Engineer: The site on this Pseudomonadota thioesterase mixes greasy side chains with exposed acids and amides, across helices and strands. How does a nanobody cover the hydrophobic parts without leaving the polar groups stranded?

The target: MGHMNVMYYINFFDQASCHALSACGYKWTEMGDQNMGFADVKHTVEYKGEQKVGSPIVVESCVTRRGRTSLTLKHRMTNAETGELAATMEVITIHFDLAARKPVPLREDTIELIDSLLVENPED

The starting nanobody: QVQLQESGGGSVQAGGSLTLSCAASGYTSSINNMGWFRQAPGKENEGVAAISSRFGTTTYADSVKGRFTISRDNAKDTVYLRMNSLKPEDTAIYYCASLNRGSPDGSIPDYWGQGTQVTVSS

The two are predicted to dock like this:
Amino acid sequence: MGHMNVMYYINFFDQASCHALSACGYKWTEMGDQNMGFADVKHTVEYKGEQKVGSPIVVESCVTRRGRTSLTLKHRMTNAETGELAATMEVITIHFDLAARKPVPLREDTIELIDSLLVENPED
Amino acid sequence: QVQLQESGGGSVQAGGSLTLSCAASGYTSSINNMGWFRQAPGKENEGVAAISSRFGTTTYADSVKGRFTISRDNAKDTVYLRMNSLKPEDTAIYYCASLNRGSPDGSIPDYWGQGTQVTVSS
């Protein structure tokens, strides 16, 4: 009854993507002021084990690929008390001009930082 | 406060399609994560699909993956569930739900609609 549902997972993964993009130089508040954002175009989610609501959850994130307009992120959700893997998500997200409603290149001033953060072979 | 109104339910034969709509008013869907849940007779409530407010990230229950698509039109404050290749097992009352983004609880949607019946006959 009190197990995590699709809404619960989306909430954690949404926050994880926000944090990962911030680490890449894309602060949520600055993007909003500039009418810019990211939009997910593909998600691969694997549910590995049920977790009780309220469990202490940790999500670890990394960037696994950089394209011209896109980033591929991988999120790993674990129960901080048990160490149990709860879920993983791989997402392809596109830098997006919200006013023009189209993809745009990643900012040049973020490329070196992003490339320094790439992880080609993340655990699991 | 958010008010949610579902529409688009009805009866359809197996293999058919339906699109459910959820109109949100008040504190809008552009801020909250949105989802669809369903309850079949004699079964527990099941999360079907969800879409995030920031990035449009979607998640689906395994039972509907590849057949159902959740989407959102922020200009209309409306969330949709397009259901294709319907099966008798999809027969249920479908509820729209809204969750405040970043809620520490994250477990129970903050707001629920009244529900709309979907019946799939063989």
């Amino acid at each position: 009854m009190g197990h995590m549902n699709v809404m619960y997972y989306i909430n954690f993964f949404d926050q994880a993507s926000c944090h990962a993009l911030s680490a890449c130089g894309y602060k949520w508040t600055e993007m909003g002021d500039q009418n810019m954002g990211f939009a997910d175009v593909k998600h691969t989610v694997e549910y590995k084990g049920e977790q009780k609501v309220g469990s202490p959850i940790v999500v670890e994130s990394c960037v696994t690929r950089r394209g011209r307009t896109s980033l591929t992120l991988k999120h790993r959700m674990t129960n901080a008390e048990t160490g149990e893997l709860a879920a993983t998500m791989e997402v392809i997200t596109i830098h997006f001009d919200l006013a023009a409603r189209k993809p745009v290149p990643l900012r040049e001033d973020t490329i070196e930082l992003i490339d320094s953060l790439l992880v080609e072979n993340p655990e699991d | 406060q958010v008010q949610l109104q579902e529409s688009g339910g009805g009866s359809v034969q197996a293999g058919g399609s339906l699109t459910l709509s959820c109109a949100a008013s008040g504190y809008t869907s552009s801020i909250n994560n949105m989802g669809w849940f369903r309850q079949a007779p004699g079964k527990e409530n099941e999360g079907v699909a969800a879409i995030s407010s920031r990035f449009g990230t979607t998640t689906y229950a395994d039972s509907v993956k590849g057949r159902f698509t959740i989407s959102r039109d922020n200009a209309k404050d409306t969330v949709y569930l397009r259901m294709n290749s319907l099966k008798p097992e999809d027969t249920a009352i479908y509820y729209c739900a809204s969750l405040n983004r970043g809620s520490p609880d994250g477990s129970i949607p903050d707001y629920w609609g009244q529900g709309t019946q979907v019946t799939v006959s063989s």

Analyst: All the structures and binding outcomes here come from computation, and none is measured. Numbering runs sequentially along each chain, without an antibody scheme. Each step mutates the nanobody and is compared with the reference, the best design so far.

Engineer: What about R54F/G56T, in CDR2?

Analyst: R54 forms a salt bridge with target D14 and lies against C18 and W28, while G56 grazes target D40 and H43. Computed binding goes down, and no reliable pose emerges. Losing the charge pair may contribute.

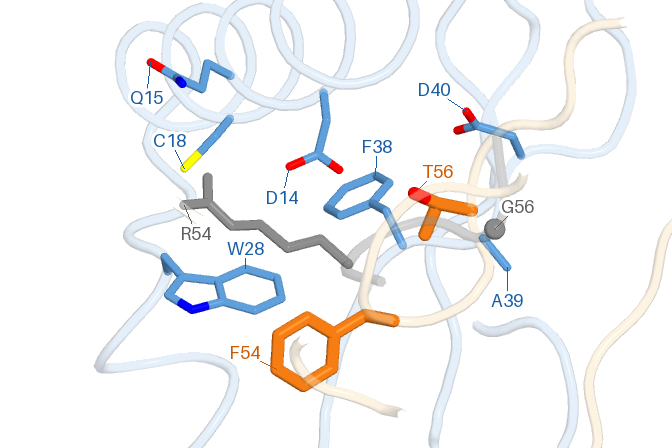
R54F/G56T overlaid on the earlier pose near target D14, W28 and D40, with old side chains gray, new ones orange and target residues blue. These views use one predicted model apiece and draw its polar contacts as dashes; the text counts only contacts that most of the models share.

Engineer: And S52Y/R54Y?

Analyst: Alongside R54, S52 hydrogen-bonds to target D14 and touches I10. The predicted effect is strongly negative, with the pose uncertain. Two bulky rings replace partners of D14, plausibly crowding it.

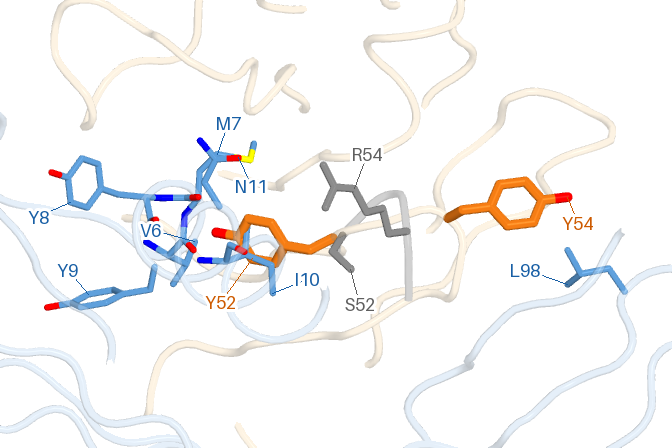
S52Y/R54Y overlaid on the earlier pose near target M7, I10 and N11.

Engineer: What does R54G do alone?

Analyst: It removes the side chain touching target D14, C18 and W28, and underperforms in silico. No pose is dependable, but this isolated change suggests that arginine contributes, though glycine also loosens the backbone.

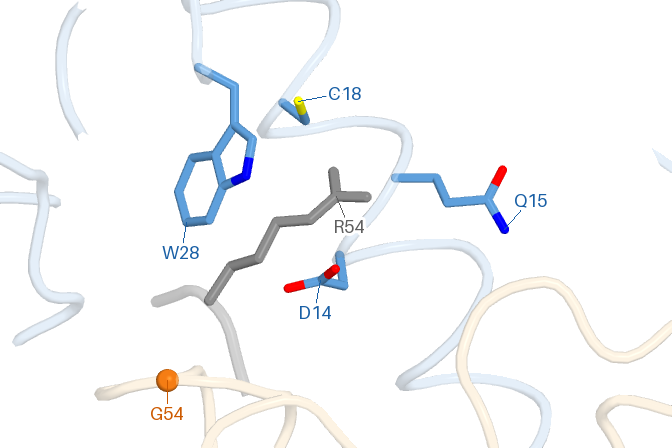
R54G overlaid on the earlier pose near target D14, C18 and W28.

Engineer: How about I51F/D105V?

Analyst: I51 only brushes target I10, and D105 in CDR3 brushes target Y8 and V53. The pair is predicted to be very harmful. The pose is unresolved, and such faint contacts don't explain the loss.

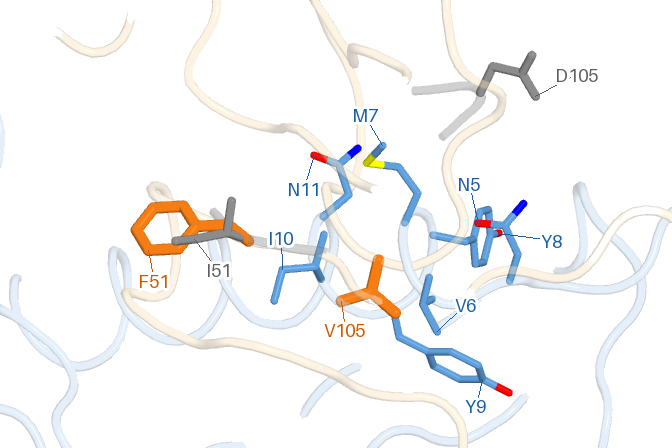
I51F/D105V overlaid on the earlier pose near target Y8 and I10.

Engineer: F55W/G102S?

Analyst: F55 nestles among target D14, S17, C18, L21, W28 and F38, and hydrogen-bonds backbone to backbone with D40. G102 skims target N11. Computed binding goes down sharply, leaving no trustworthy pose. Tryptophan may be too large, or CDR3 may need its glycine.

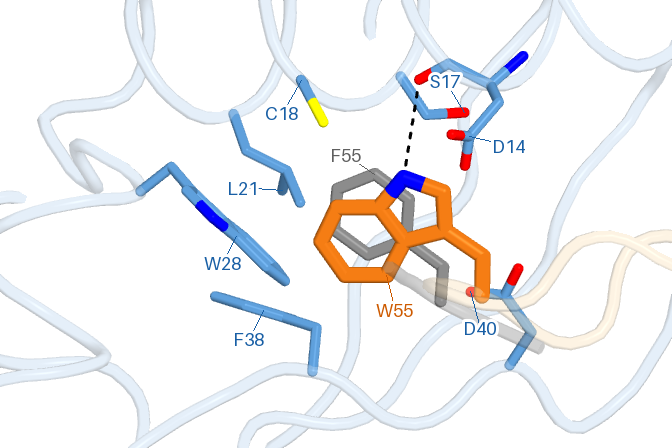
F55W with target C18, L21, W28 and F38.

Engineer: What happens with T58Q/S103F?

Analyst: T58 hydrogen-bonds to target H43, and the S103 backbone to target N11. The predicted effect is negative. With the pose in doubt, I can't tell whether either bond survives.

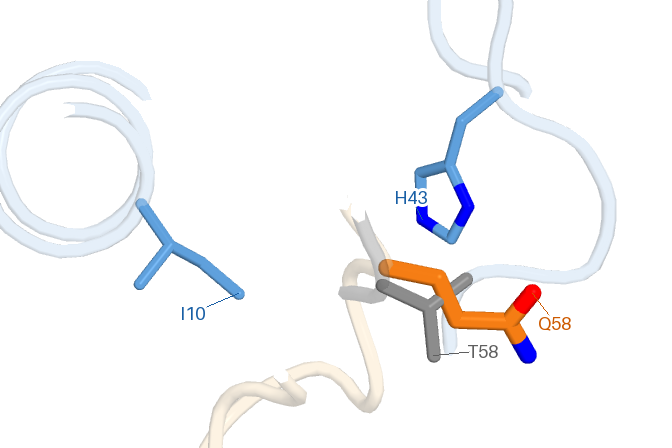
T58Q with target I10 and H43.

Engineer: And N33H/R54F?

Analyst: N33, in CDR1, touches target I10 and hydrogen-bonds to N11, while R54 pairs with target D14. This variant underperforms badly in silico and has no settled pose. Disturbing both polar contacts could be the cause.

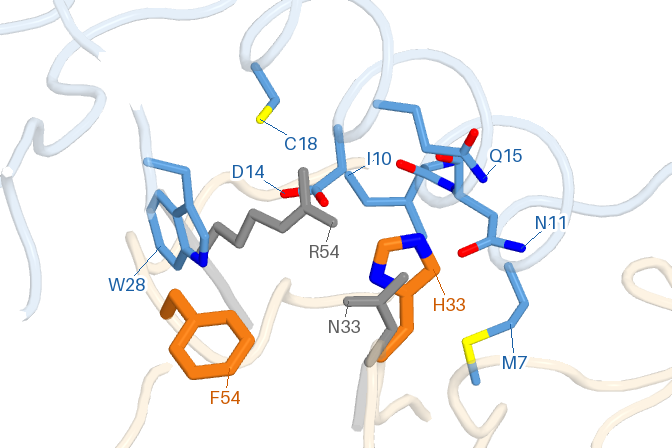
N33H/R54F overlaid on the earlier pose near target I10, N11 and D14.

Engineer: What about T59L/L99Q?

Analyst: T59 hydrogen-bonds to the backbone of target V6 and touches I10, while L99 in CDR3 rests on target M7 and N11. Computed binding goes up substantially, making this the reference. L59 fits against target Y9, I10 and V45, and Q99 keeps M7. The nanobody's Y60 and K65 gain hydrogen bonds to target Y47 and V45 respectively, while S103 loses its bond. Leucine probably suits that hydrophobic patch, though neither mutation is isolated.

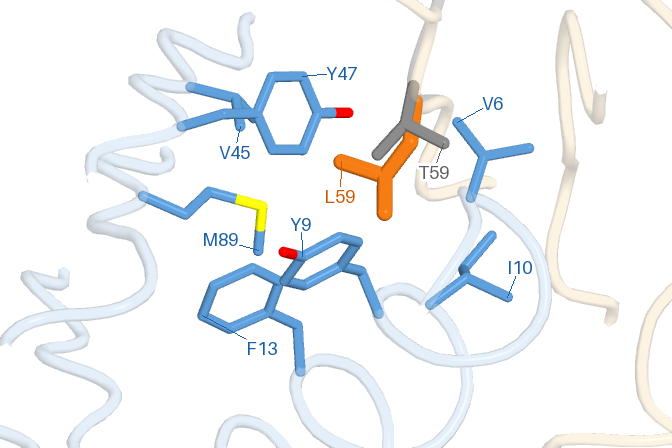
T59L with target Y9, I10, V45 and Y47.

Engineer: From there, F55R?

Analyst: F55 sits against target S17, C18, L21, W28 and F38. The swap is predicted to be harmless but no better, so the reference stands. R55 gives up L21, W28 and F38 and forms a salt bridge with target D40. The charge pair may offset the lost packing.

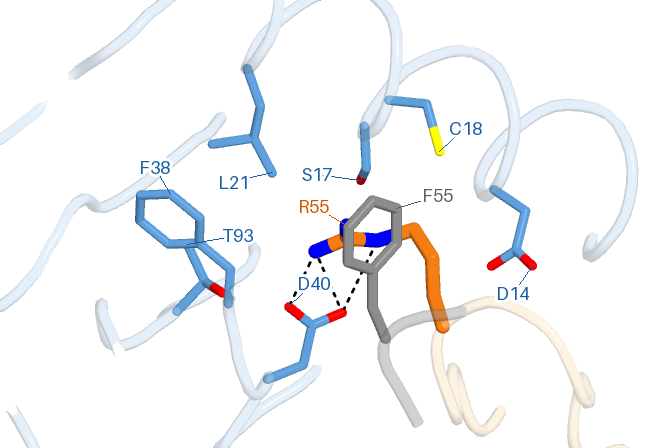
F55R with target D14, S17, C18 and D40.

Engineer: N32D/I51F?

Analyst: N32 lies at the fringe of target N11 and D14, and I51 at the fringe of I10. Computed binding is essentially unchanged, and neither is kept. D32 has no stable contact, and F51 stays peripheral. That tolerance hints that D105V drove the earlier I51F/D105V loss, although the background differs.

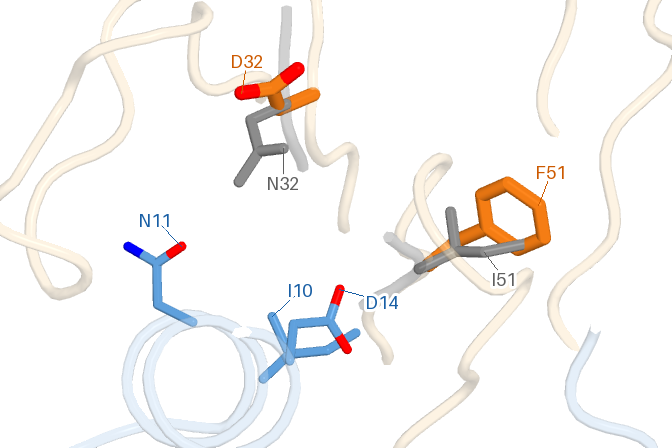
N32D/I51F with target I10, N11 and D14.

Engineer: How does M34I fare?

Analyst: M34, in CDR1, hardly reaches target M7. The variant outperforms in silico and becomes the reference. I34 is just as marginal, so direct contact doesn't explain the gain. The nanobody's S107 trades target V53 for a hydrogen bond to N11, perhaps reflecting a shift in the loops.

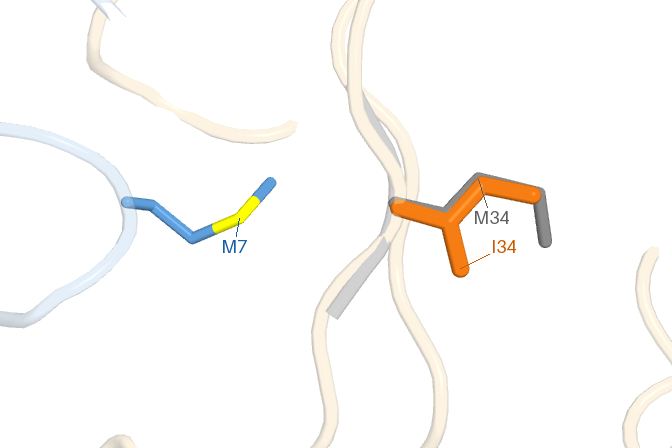
M34I with target M7.

Engineer: And S52H/T58S?

Analyst: S52 hydrogen-bonds to target D14 beside I10, and T58 bonds to target H43 through backbone and side chain. The predicted effect is heavily negative, without a credible pose. As with tyrosine, a ring at 52 may not fit, but T58S could share the blame.

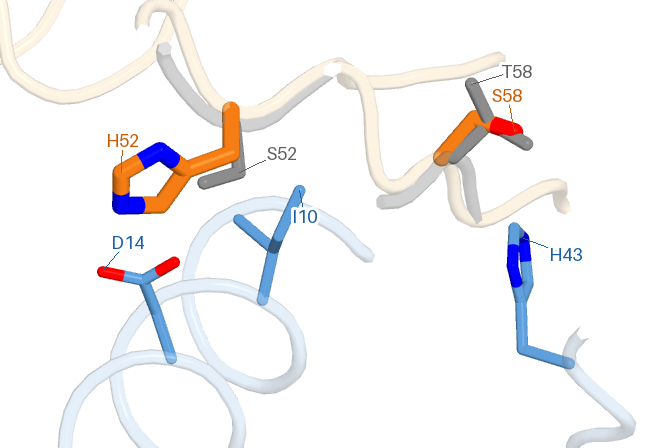
S52H/T58S overlaid on the earlier pose near target I10, D14 and H43.

Engineer: What about R54Y/F55I?

Analyst: R54 pairs with target D14, and F55 fills the neighbouring hydrophobic pocket. Computed binding goes down steeply. Y54 retains target C18 and W28 without the salt bridge. I55 keeps the backbone bond to target D40 but loses C18, L21 and F38. Unlike F55R, this seems to sacrifice packing with no electrostatic return.

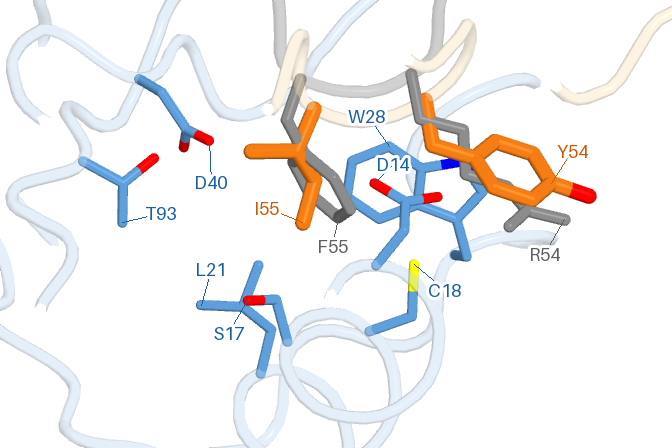
R54Y/F55I with target D14, C18, W28 and D40.

Engineer: R54P by itself?

Analyst: R54 still spans target D14, C18 and W28. Proline is predicted to be very harmful. It touches only W28, and the nanobody's T58 loses its backbone bond to target H43. The missing charge and a constrained loop probably both matter.

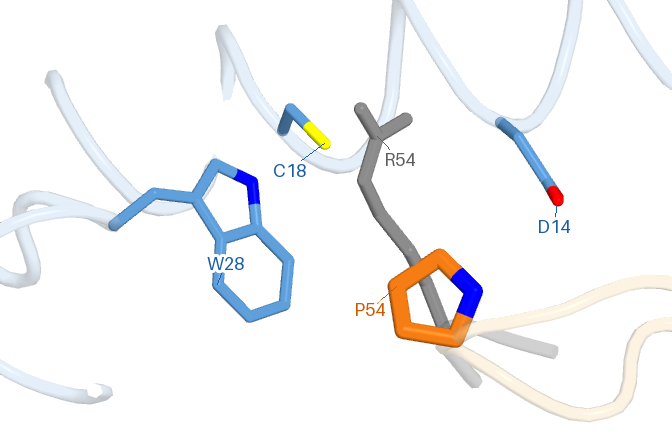
R54P with target D14, C18 and W28.

Engineer: How about N33D/G106R?

Analyst: N33 rests on target I10, and G106 in CDR3 just reaches target N11. The pair underperforms by a wide margin in silico. D33 keeps I10, and R106 contacts target Y8 and N11, but the nanobody's S107 loses its bond to N11. Placing a carboxylate against hydrophobic I10 may be costly.

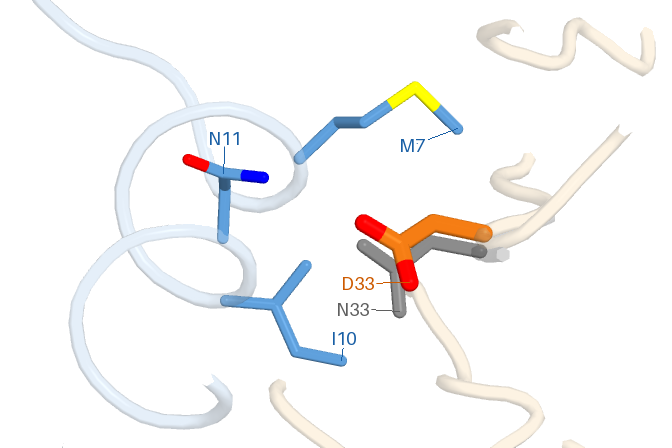
N33D with target M7, I10 and N11.

Engineer: And S52N/T57R?

Analyst: S52 hydrogen-bonds to target D14, while T57 bonds to target D40 and touches H43 and M89. The predicted effect is positive, so this is now the reference. N52 keeps the D14 bond, and the nanobody's N32 adds another. R57 forms a salt bridge with target D40, hydrogen-bonds to S17 and the F13 backbone, and lies along I10, H43 and M89. Its long chain and charged tip seem suited to this mixed surface, though the credit can't be divided.

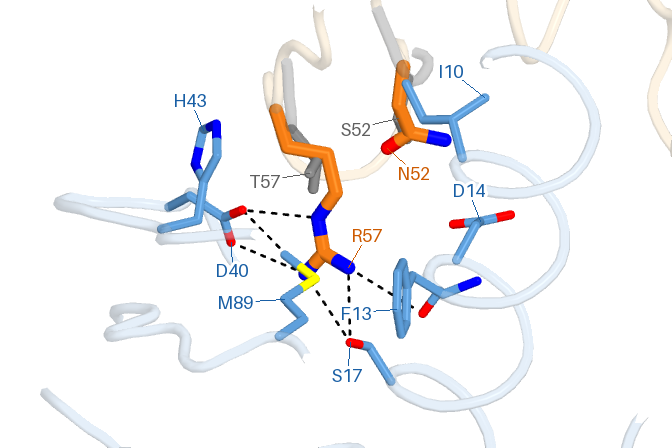
S52N/T57R with target F13, D14, S17 and D40.

Engineer: What does N33P/R57H do?

Analyst: N33 touches target M7 and I10, and R57 holds that network around target D40. Computed binding goes down markedly. P33 keeps both contacts. H57 hydrogen-bonds to target S17 and D40 but lacks the salt bridge and the F13 backbone bond. A shorter, mostly neutral side chain may serve less well, and proline may strain CDR1.

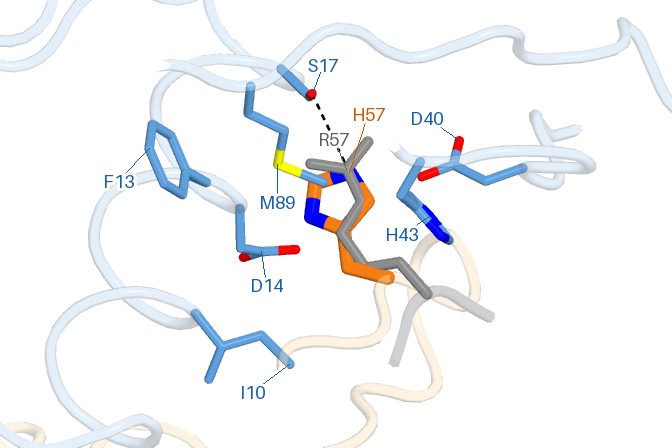
R57H with target F13, S17, D40 and M89.

Engineer: And I51P/R54F?

Analyst: I51 has only a glancing contact with target I10, while R54 pairs with target D14. The combination is predicted to be severely harmful, and its pose is unreliable. The charge pair is again removed, and proline could distort the strand entering CDR2.

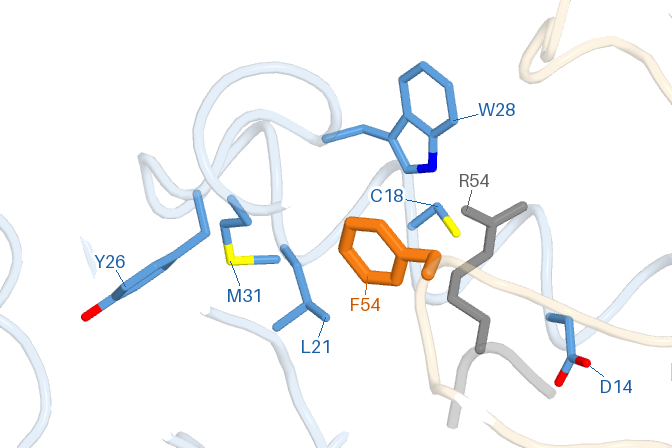
R54F with target D14, C18 and W28.

Engineer: Which design comes out best overall?

Analyst: The one carrying M34I/S52N/T57R/T59L/L99Q. Its predicted binding is far better than the start's, with a confidently modelled interface.

Its sequence: QVQLQESGGGSVQAGGSLTLSCAASGYTSSINNIGWFRQAPGKENEGVAAINSRFGRTLYADSVKGRFTISRDNAKDTVYLRMNSLKPEDTAIYYCASQNRGSPDGSIPDYWGQGTQVTVSS

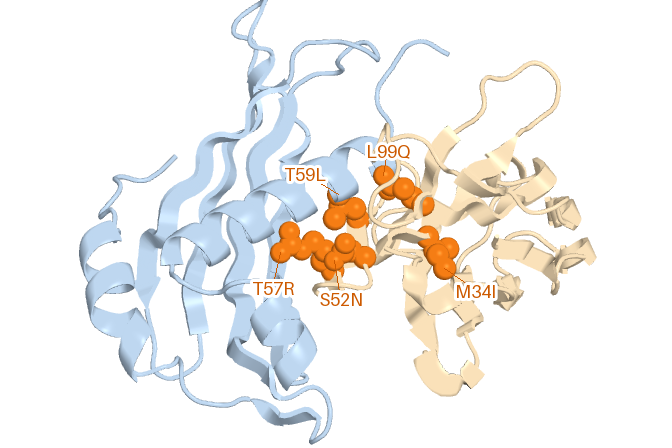
The final complex, with the target pale blue, the nanobody pale orange and side chains that differ from the start as orange spheres.

Engineer: So what does this target want from a binder?

Analyst: The predictions favor a CDR2 that matches both acids and covers the hydrophobic surface around them. That means arginine at 54 for target D14, arginine at 57 for target D40, and a small hydrogen-bonding residue at 52. Phenylalanine at 55 fills the pocket by target L21, W28 and F38, although arginine is tolerated with threonine at 57. Leucine at 59 covers target Y9, I10 and V45, arriving together with Q99, and isoleucine at 34 seems to help indirectly.

They disfavor every replacement tried for R54. Rings at 52, substitutions at 33 or 58, and prolines in CDR1 or CDR2 also look unwise, though most of that evidence comes from paired mutations.